Antibody variants against a Verrucomicrobiota plasmid stabilization protein

The target is a plasmid stabilization protein from Verrucomicrobiota, or possibly one domain of it: MKIEWSTQARRDLKAIHDFIGRDSEHYAKLQVERLISRVESAARMPSRGHRVHELMECDLREVHEGGYRIIYHHDAERFQVVTIIHMKQRFTRRRLR

The starting binder is an antibody Fv with heavy (VH) and light (VL) variable domains: VH: QVQLQESGPGLVKPSETLSLTCTVSGFSISDAVIHWVRQAPGKGLEWLGVISLSGKTKYNTPFTSRLTISVDTSKNQFSLKLSSVTAADTAVYYCARNYALVLSHWGQGTLVTVSS VL: EIVLTQSPDFQSVTPKEKVTITCRASQSVDDELHWYQQKPDQSPKLLIKHASTLASGIPSRFSGSGSGTDFTLTINSLEAEDAATYYCQQGEELPYTFGQGTKLEIK

Structure prediction before any mutation:
């Protein structure tokens, strides 16, 4: 299973790192490491992720880590992280690109 | 090798129920979001409805009282039933898989004619 | 629901010419606008996704542009096999809707 990160997902990781890093570079790195590790574990069993109920017409799933939703889609060969959002963030279609 | 194959009766009498299947392969049916779209002869495309990963459905407004979309995971099949058909329901019916936010894969379509 | 209006309805075109087809949405669809090609007796084939991204296996002579309400499909050097009907489709909200189609013929 090849793991791919969308442009938006890479920006989201950086934003999460920078936000936490205002108070602690250590916890910023730790949170990013946890998010990456969660993606790797999800990619081993991608059909076990929760369904994204906000967009029932699309084949999106999510897993959770540290108060964040990791939103992805997959096929037999690829696992693509689409976006990472805080559980309190509003979900919009624009982030899925 | 994502493939979708529609099948159905070809001819249906007015007032009866049109019944179609979409057989899928090349992906797990539990990971499939399937939309149904039809096209009357010489006309444009009309979206009918969708069934989600969780089995939840949404139908286009003109069809909410007549349309049922369902899934049978044991047969790798999605189904469409349209009740009380008229000649206006004559069309080619397509199933299409949503992948990465777009209807990326379509079956070849099956023509259904509503005639006496 | 969101209405999509294509222009022109029909165009007869000489090979190697540049072809432009427009799609106008009745309200903003952001970039959730997709283009399909349909040849006689065939199912629709995805050409352009999300306004401007070329679908897998589609020749580079096809391109898309636009955002919001105004979108364009361009074929930079028409080939004979491009004779088909072209549809835009919005995926911003349900129900999904399609333009009325643009038929291209070869002179």
């Amino acid at each position: 299973m090849k793991i791919e990160w969308s442009t938006q997902a890479r920006r989201d990781l950086k934003a999460i790192h920078d936000f936490i890093g205002r108070d602690s570079e250590h916890y910023a790195k730790l949170q990013v490491e946890r998010l990456i590790s969660r993606v790797e574990s999800a990619a081993r069993m991608p059909s076990r992720g929760h369904r994204v109920h906000e967009l029932m017409e699309c084949d999106l799933r999510e897993v959770h880590e540290g108060g964040y939703r990791i939103i992805y889609h997959h096929d037999a060969e690829r696992f693509q992280v689409v976006t990472i959002i805080h559980m309190k963030q509003r979900f919009t279609r624009r982030r899925l690109r | 090798q994502v493939q979708l194959q529609e099948s159905g009766p070809g001819l249906v009498k007015p007032s009866e129920t049109l019944s179609l299947t979409c057989t899928v392969s090349g992906f797990s049916i539990s990971d499939a979001v399937i939309h149904w779209v039809r096209q009357a002869p010489g006309k444009g495309l009309e979206w009918l409805g969708v069934i989600s990963l969780s089995g939840k459905t949404k139908y286009n407004t003109p069809f909410t009282s007549r349309l049922t979309i369902s899934v049978d995971t044991s047969k790798n099949q999605f189904s469409l039933k349209l009740s009380s058909v008229t000649a206006a329901d004559t069309a080619v019916y397509y199933c299409a898989r949503n992948y990465a936010l777009v209807l990326s894969h379509w079956g070849q379509g099956t023509l259904v004619t509503v005639s006496s | 629901e969101i209405v999509l209006t294509q222009s022109p309805d029909f165009q007869s075109v000489t090979p190697k010419e540049k072809v432009t087809i427009t799609c106008r949405a009745s309200q903003s669809v952001d970039d959730e606008l997709h283009w399909y090609q349909q040849k006689p007796d065939q199912s629709p084939k995805l050409l352009i996704k999300h306004a401007s991204t070329l679908a897998s296996g589609i020749p580079s002579r096809f391109s898309g542009s636009g955002s919001g309400t105004d979108f364009t499909l361009t074929i930079n050097s028409l080939e004979a096999e491009d004779a088909a009907t072209y549809y835009c489709q919005q995926g911003e909200e349900l129900p999904y809707t399609f333009g009325q189609g643009t038929k291209l013929e070869i002179k």

The site centres on a target loop running from Met56 through Glu57, Cys58 and Asp59 to Leu60. The binder's VH loops cover this stretch and reach the target's Arg51, Arg61, His73 and Asp75. VL meets Glu57 too, and sets acidic side chains against Arg93, Arg94 and Arg97 near the end of the target chain.

Binder residues always carry VH or VL here, and unprefixed residues belong to the target. Numbering is sequential along each chain and follows no antibody scheme. All structures and outcomes are computed predictions, and none has been measured. Each candidate makes one swap in the best design so far and is compared with it.

1. In the VL D31R variant, the binder's predicted hold on the target is about the same. VL Asp31, in CDR-L1, lies against Arg97 and forms a salt bridge with it, whereas the arginine only grazes it. Neighbouring VL Asp30 picks up contact with Arg97, which may cushion the charge reversal. The starting design stays.

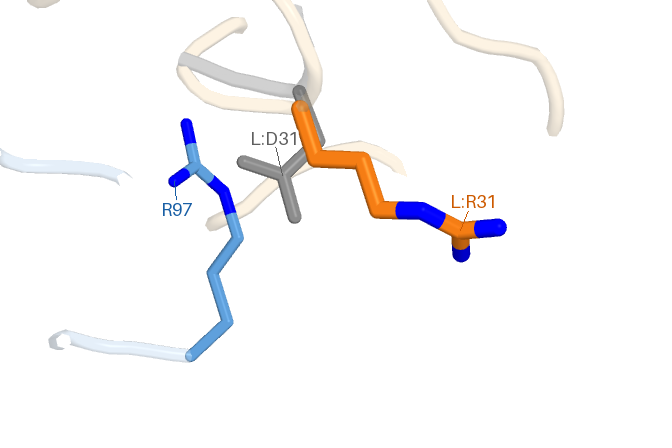
VL D31R beside Arg97, with the old side chain in gray, the new one in orange and the target residue in blue. Each close-up shows one of several predicted models, with close polar atoms joined by dashes; only those that persist from model to model count as bonds in the text.

2. VH L53D is predicted to improve binding greatly. VH Leu53, in CDR-H2, rests against Arg51, Asp59 and Arg61, a highly charged setting for a hydrocarbon side chain. Aspartate forms salt bridges with both arginines. The gain could come from this charge pairing, from removing an ill-suited leucine, or from both. The swap is carried forward.

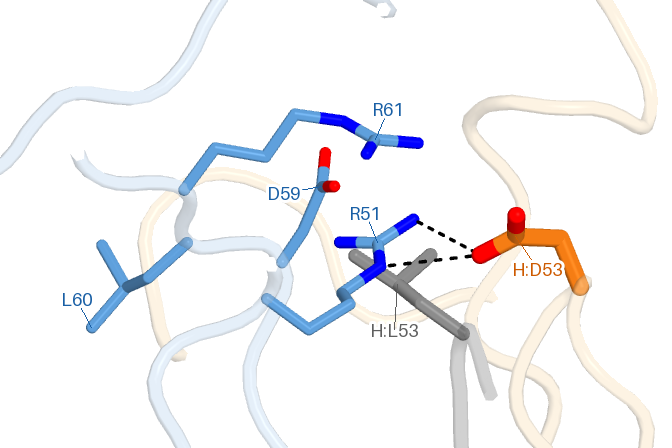
VH L53D with the target's Arg51, Asp59, Leu60 and Arg61.

3. Bearing VL Y96R, the binder is expected to bind far less strongly. VL Tyr96, in CDR-L3, only brushes Glu57 and Cys58. Arginine gains a salt bridge to Glu57 but also brings its positive charge close to Arg93. That repulsion, perhaps with the loss of the ring, seems to outweigh the new pairing. The swap is dropped.

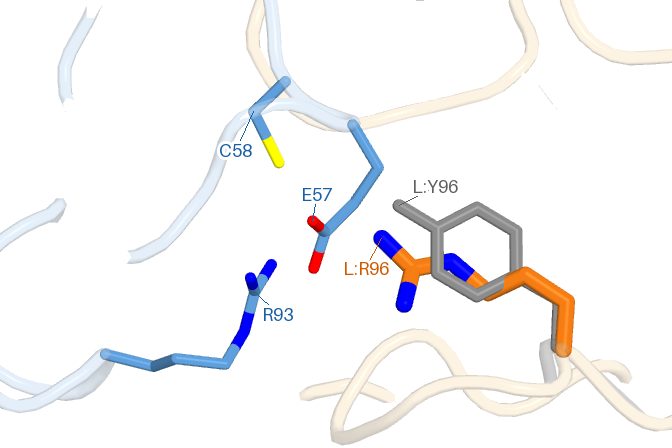
VL Y96R with the target's Glu57, Cys58 and Arg93.

4. In the VL L94N variant, the modelled hold on the target is weaker. VL Leu94, in CDR-L3, packs against Glu57, and asparagine trades that packing for a hydrogen bond. Glutamate has a nonpolar stem, and covering it may be worth more than a bond that must compete with water. Leucine stays.

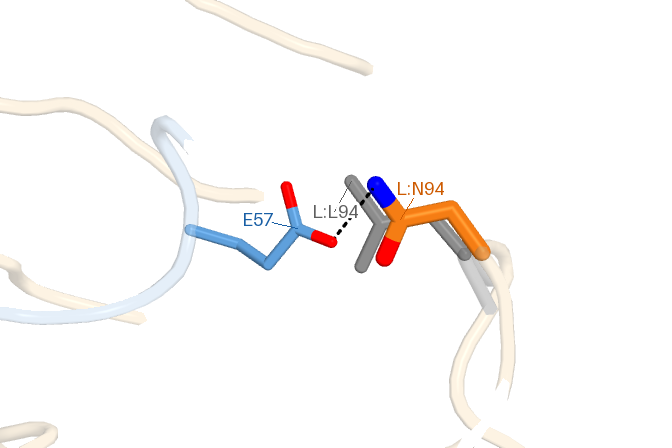
VL L94N beside the target's Glu57.

5. VH Y99M makes little difference to predicted binding. VH Tyr99, in CDR-H3, lies against His73 and Asp75 and hydrogen-bonds to Asp75 and Arg78, while methionine merely skims Asp59 and Asp75. Gains elsewhere may compensate, namely a backbone hydrogen bond from VH Ala100 to Asp59 and a salt bridge from VL Glu32 to Arg97. Tyrosine is retained.

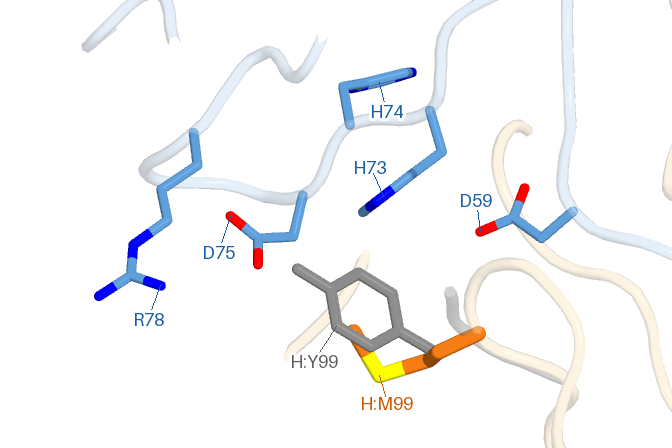
VH Y99M with the target's Asp59, His73, His74, Asp75 and Arg78.

6. With VH S52Y, the binder is predicted to bind much less strongly. VH Ser52, in CDR-H2, makes only glancing contact with Met56. The tyrosine cannot be placed reliably, so its contacts offer no explanation, though a rigid ring may simply not fit here. The candidate is set aside.

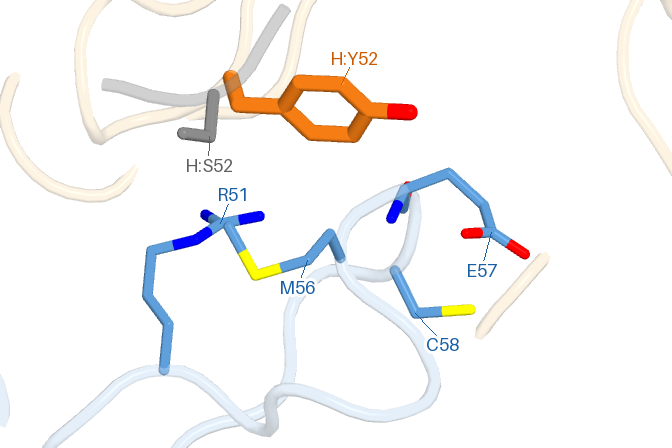
VH S52Y with the target's Arg51, Met56, Glu57 and Cys58.

7. In the VH S52Q variant, the computed hold on the target is stronger. Where serine hardly reaches Met56, glutamine lies against both Arg51 and Met56 and hydrogen-bonds to the Met56 backbone. A slim, flexible side chain with a polar tip apparently spans the gap in a way that neither serine nor tyrosine can. The best design so far becomes VH S52Q+L53D.

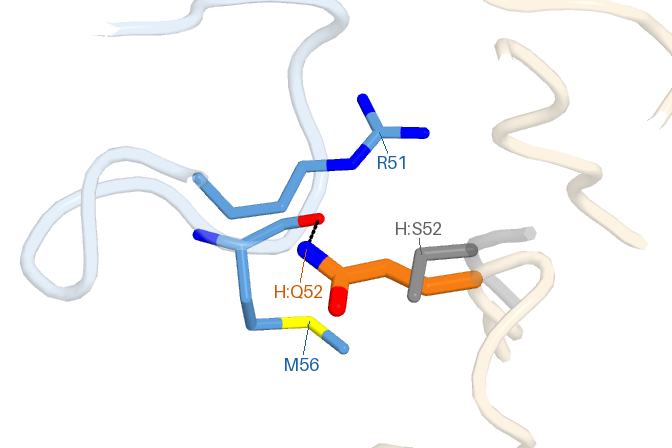
VH S52Q with the target's Arg51 and Met56.

8. VH K58W is expected to impair binding. VH Lys58, in CDR-H2, rests on Met56, and tryptophan does the same without finding a new partner. Elsewhere, VH Ser30 loses its backbone hydrogen bond to Arg51 and VL Asp31 its packing against Arg97. The bulky ring may shift how the binder sits. Lysine stays.

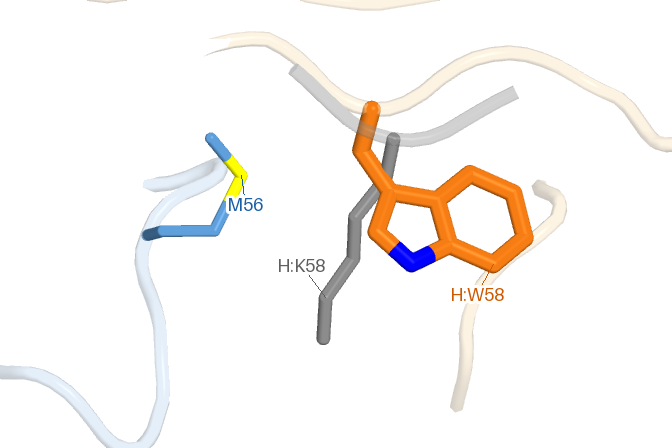
VH K58W beside the target's Met56.

9. Bearing VL Y96S, the binder is modelled as binding less strongly. In the best design so far, VL Tyr96 leans on Glu57, whereas serine keeps no lasting contact with the target. New packing between VL Glu92 and Arg93 does not make up the difference. Together with the arginine result, this suggests that the ring usefully fills space, and it is kept.

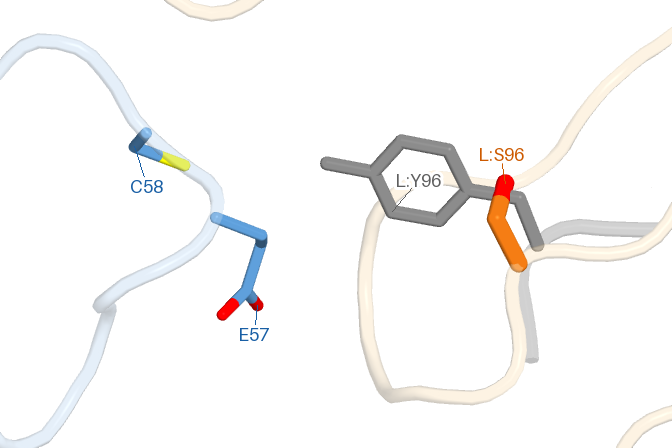
VL Y96S with the target's Glu57 and Cys58.

10. In the VL L94N variant, now made with VH Gln52 present, the predicted hold is again weaker. As before, a hydrogen bond to Glu57 replaces packing against it. The same result in a second background supports a preference for nonpolar contact here, and leucine remains.

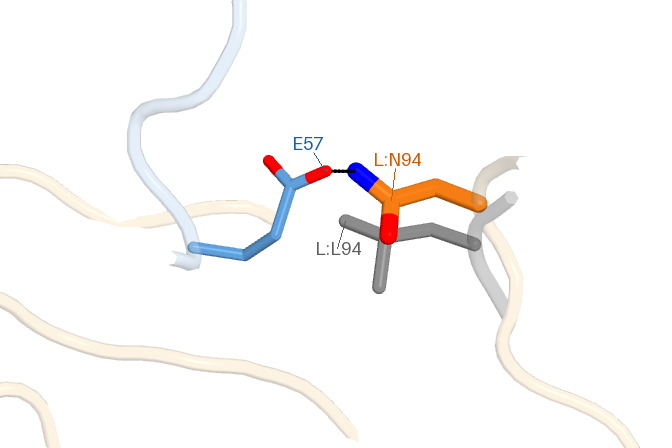
VL L94N beside the target's Glu57.

11. VH A100Y is predicted to improve binding. VH Ala100, in CDR-H3, offers just a backbone hydrogen bond to Asp59. Tyrosine bonds through its backbone to Asp59 and His73, settles against Leu60, His73 and Val82, and hydrogen-bonds to the Leu96 backbone. It appears to fill a partly nonpolar hollow that alanine leaves open, outweighing losses such as the contact between VH Leu101 and Leu60. The swap is carried forward.

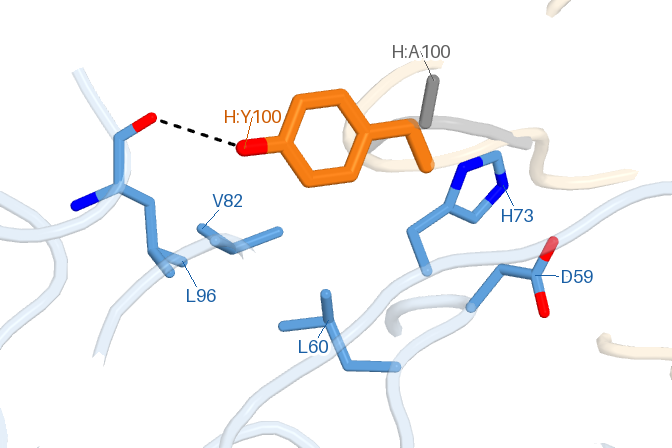
VH A100Y with the target's Asp59, Leu60, His73, Val82 and Leu96.

12. With VH V50H, the binder is expected to bind less strongly. Histidine touches Met56 and Glu57, just as VH Val50 does from CDR-H2. Although some contacts form elsewhere, VH Lys58 leaves Met56, and VH Tyr100 loses its backbone bond with Asp59 and its packing against Leu60. The larger, more polar ring may unsettle the fit around the central loop. Valine stays.

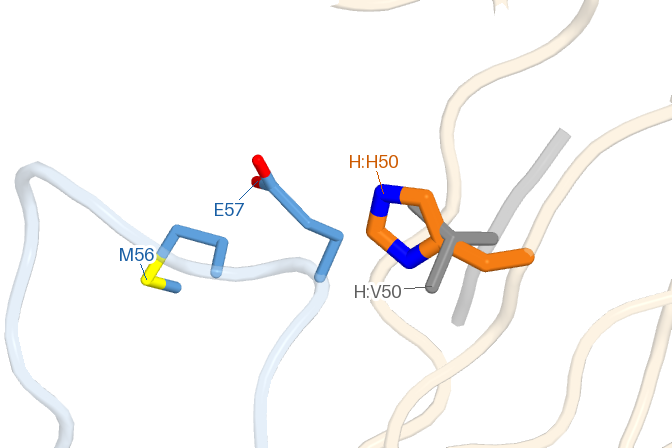
VH V50H with the target's Met56 and Glu57.

13. In the VL E32D variant, the modelled hold is essentially unchanged. VL Glu32, in CDR-L1, forms a salt bridge with Arg93, and the shorter aspartate preserves it. The long, flexible arginine can presumably reach either acid. The swap is not adopted.

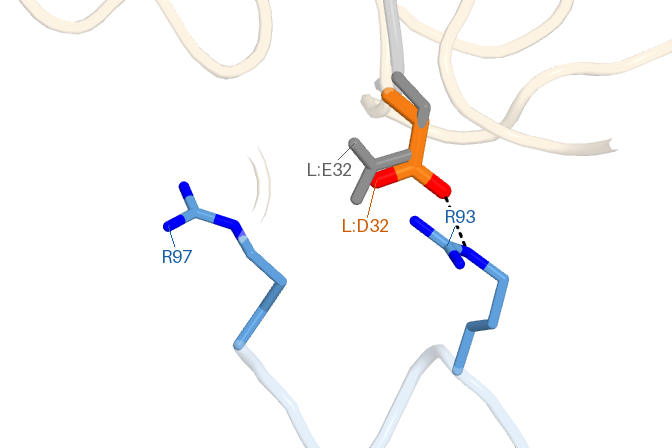
VL E32D with the target's Arg93 and Arg97.

14. VL D31E makes no real difference to computed binding. The salt bridge from VL Asp31 to Arg97 gives way to a faint touch, and VL His50 also loses its contact with Arg97. Since arginine and glutamate both give up this bridge at little cost, it probably contributes little. Aspartate stays.

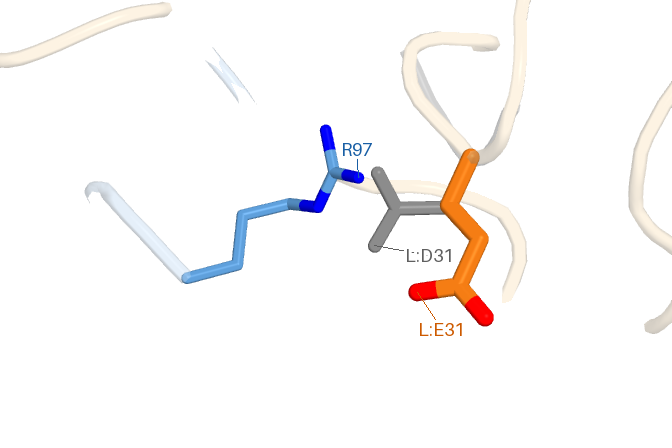
VL D31E beside the target's Arg97.

15. Bearing VH D53G, the binder is predicted to bind about as strongly. VH Asp53 now pairs with Arg51, while glycine has no stable target contact. The large gain in candidate 2 may therefore owe more to removing leucine than to adding charge, although the swaps adopted since could also have made the bridge dispensable. Aspartate is retained.

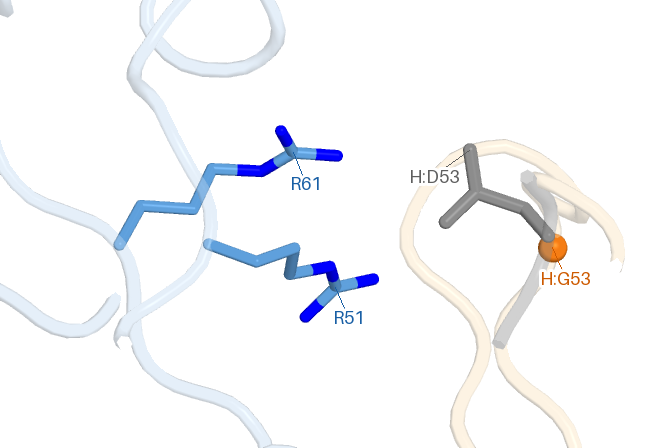
VH D53G with the target's Arg51 and Arg61.

16. In the VL L94F variant, the expected hold on the target is far weaker. VL Leu94 sits against Glu57, but the phenylalanine's position is too uncertain for its contacts to be read. Nonpolar character alone does not seem to be enough, and leucine's size and shape may matter too. The swap is dropped.

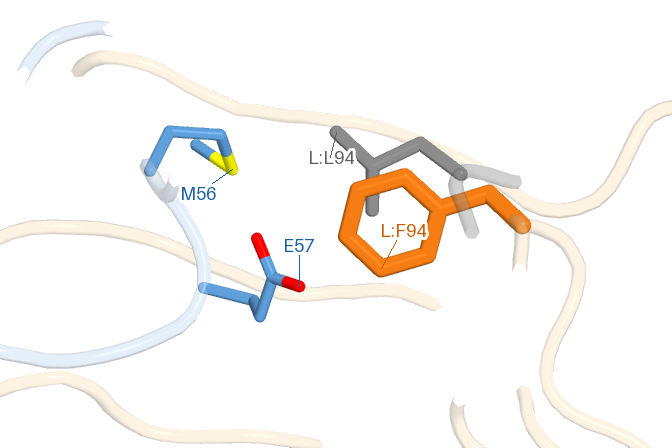
VL L94F with the target's Met56 and Glu57.

17. VH K58I leaves predicted binding about where it is. Isoleucine lies against Met56 as lysine does, with a mix of contacts gained and lost elsewhere. Read alongside the tryptophan result, this suggests that the position needs a moderately sized aliphatic surface more than a positive charge. Lysine stays.

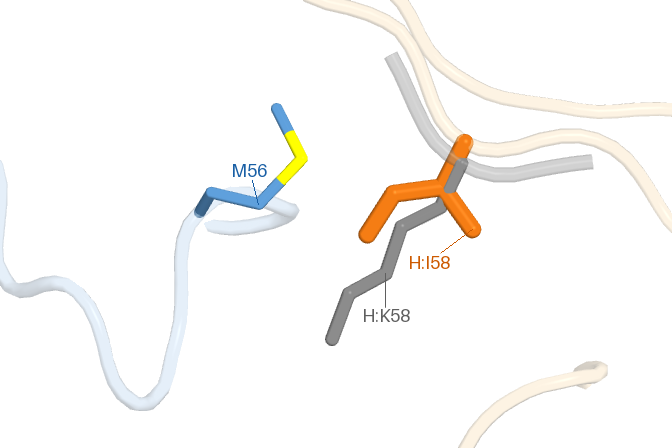
VH K58I beside the target's Met56.

The best design overall is VH S52Q+L53D+A100Y, with VL unchanged. It is predicted to bind far better than the start, and its interface is modelled with confidence.

Its sequence is: VH: QVQLQESGPGLVKPSETLSLTCTVSGFSISDAVIHWVRQAPGKGLEWLGVIQDSGKTKYNTPFTSRLTISVDTSKNQFSLKLSSVTAADTAVYYCARNYYLVLSHWGQGTLVTVSS VL: EIVLTQSPDFQSVTPKEKVTITCRASQSVDDELHWYQQKPDQSPKLLIKHASTLASGIPSRFSGSGSGTDFTLTINSLEAEDAATYYCQQGEELPYTFGQGTKLEIK

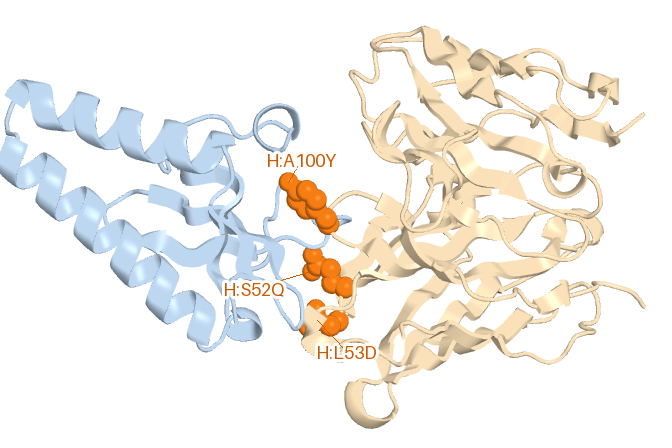
The whole final complex, with the target in pale blue, the binder in pale orange and the side chains changed by VH S52Q+L53D+A100Y as orange spheres.

The predictions favor a binder that fits closely around the target loop from Met56 to Leu60. In CDR-H3, they favor VH Tyr100, whose ring reaches Leu60, His73 and Val82. In CDR-H2, they favor slender, polar VH Gln52 against Arg51 and Met56, compact VH Val50, and lysine or isoleucine at VH 58. At VH 53, aspartate does much better than leucine, though glycine serves about as well in the final background. In CDR-L3, VL Leu94 and VL Tyr96, both resting against Glu57, outperform every replacement tried.

Other positions are more forgiving. Either acid at VL 32 pairs with Arg93, VL 31 tolerates even a charge reversal, and VH 99 accepts methionine. The predictions argue against larger rings at VH 50, VH 52, VH 58 and VL 94, and against arginine or a side chain as small as serine at VL 96. Around Glu57, they favor keeping well-fitted packing over trading it for a hydrogen bond or a salt bridge.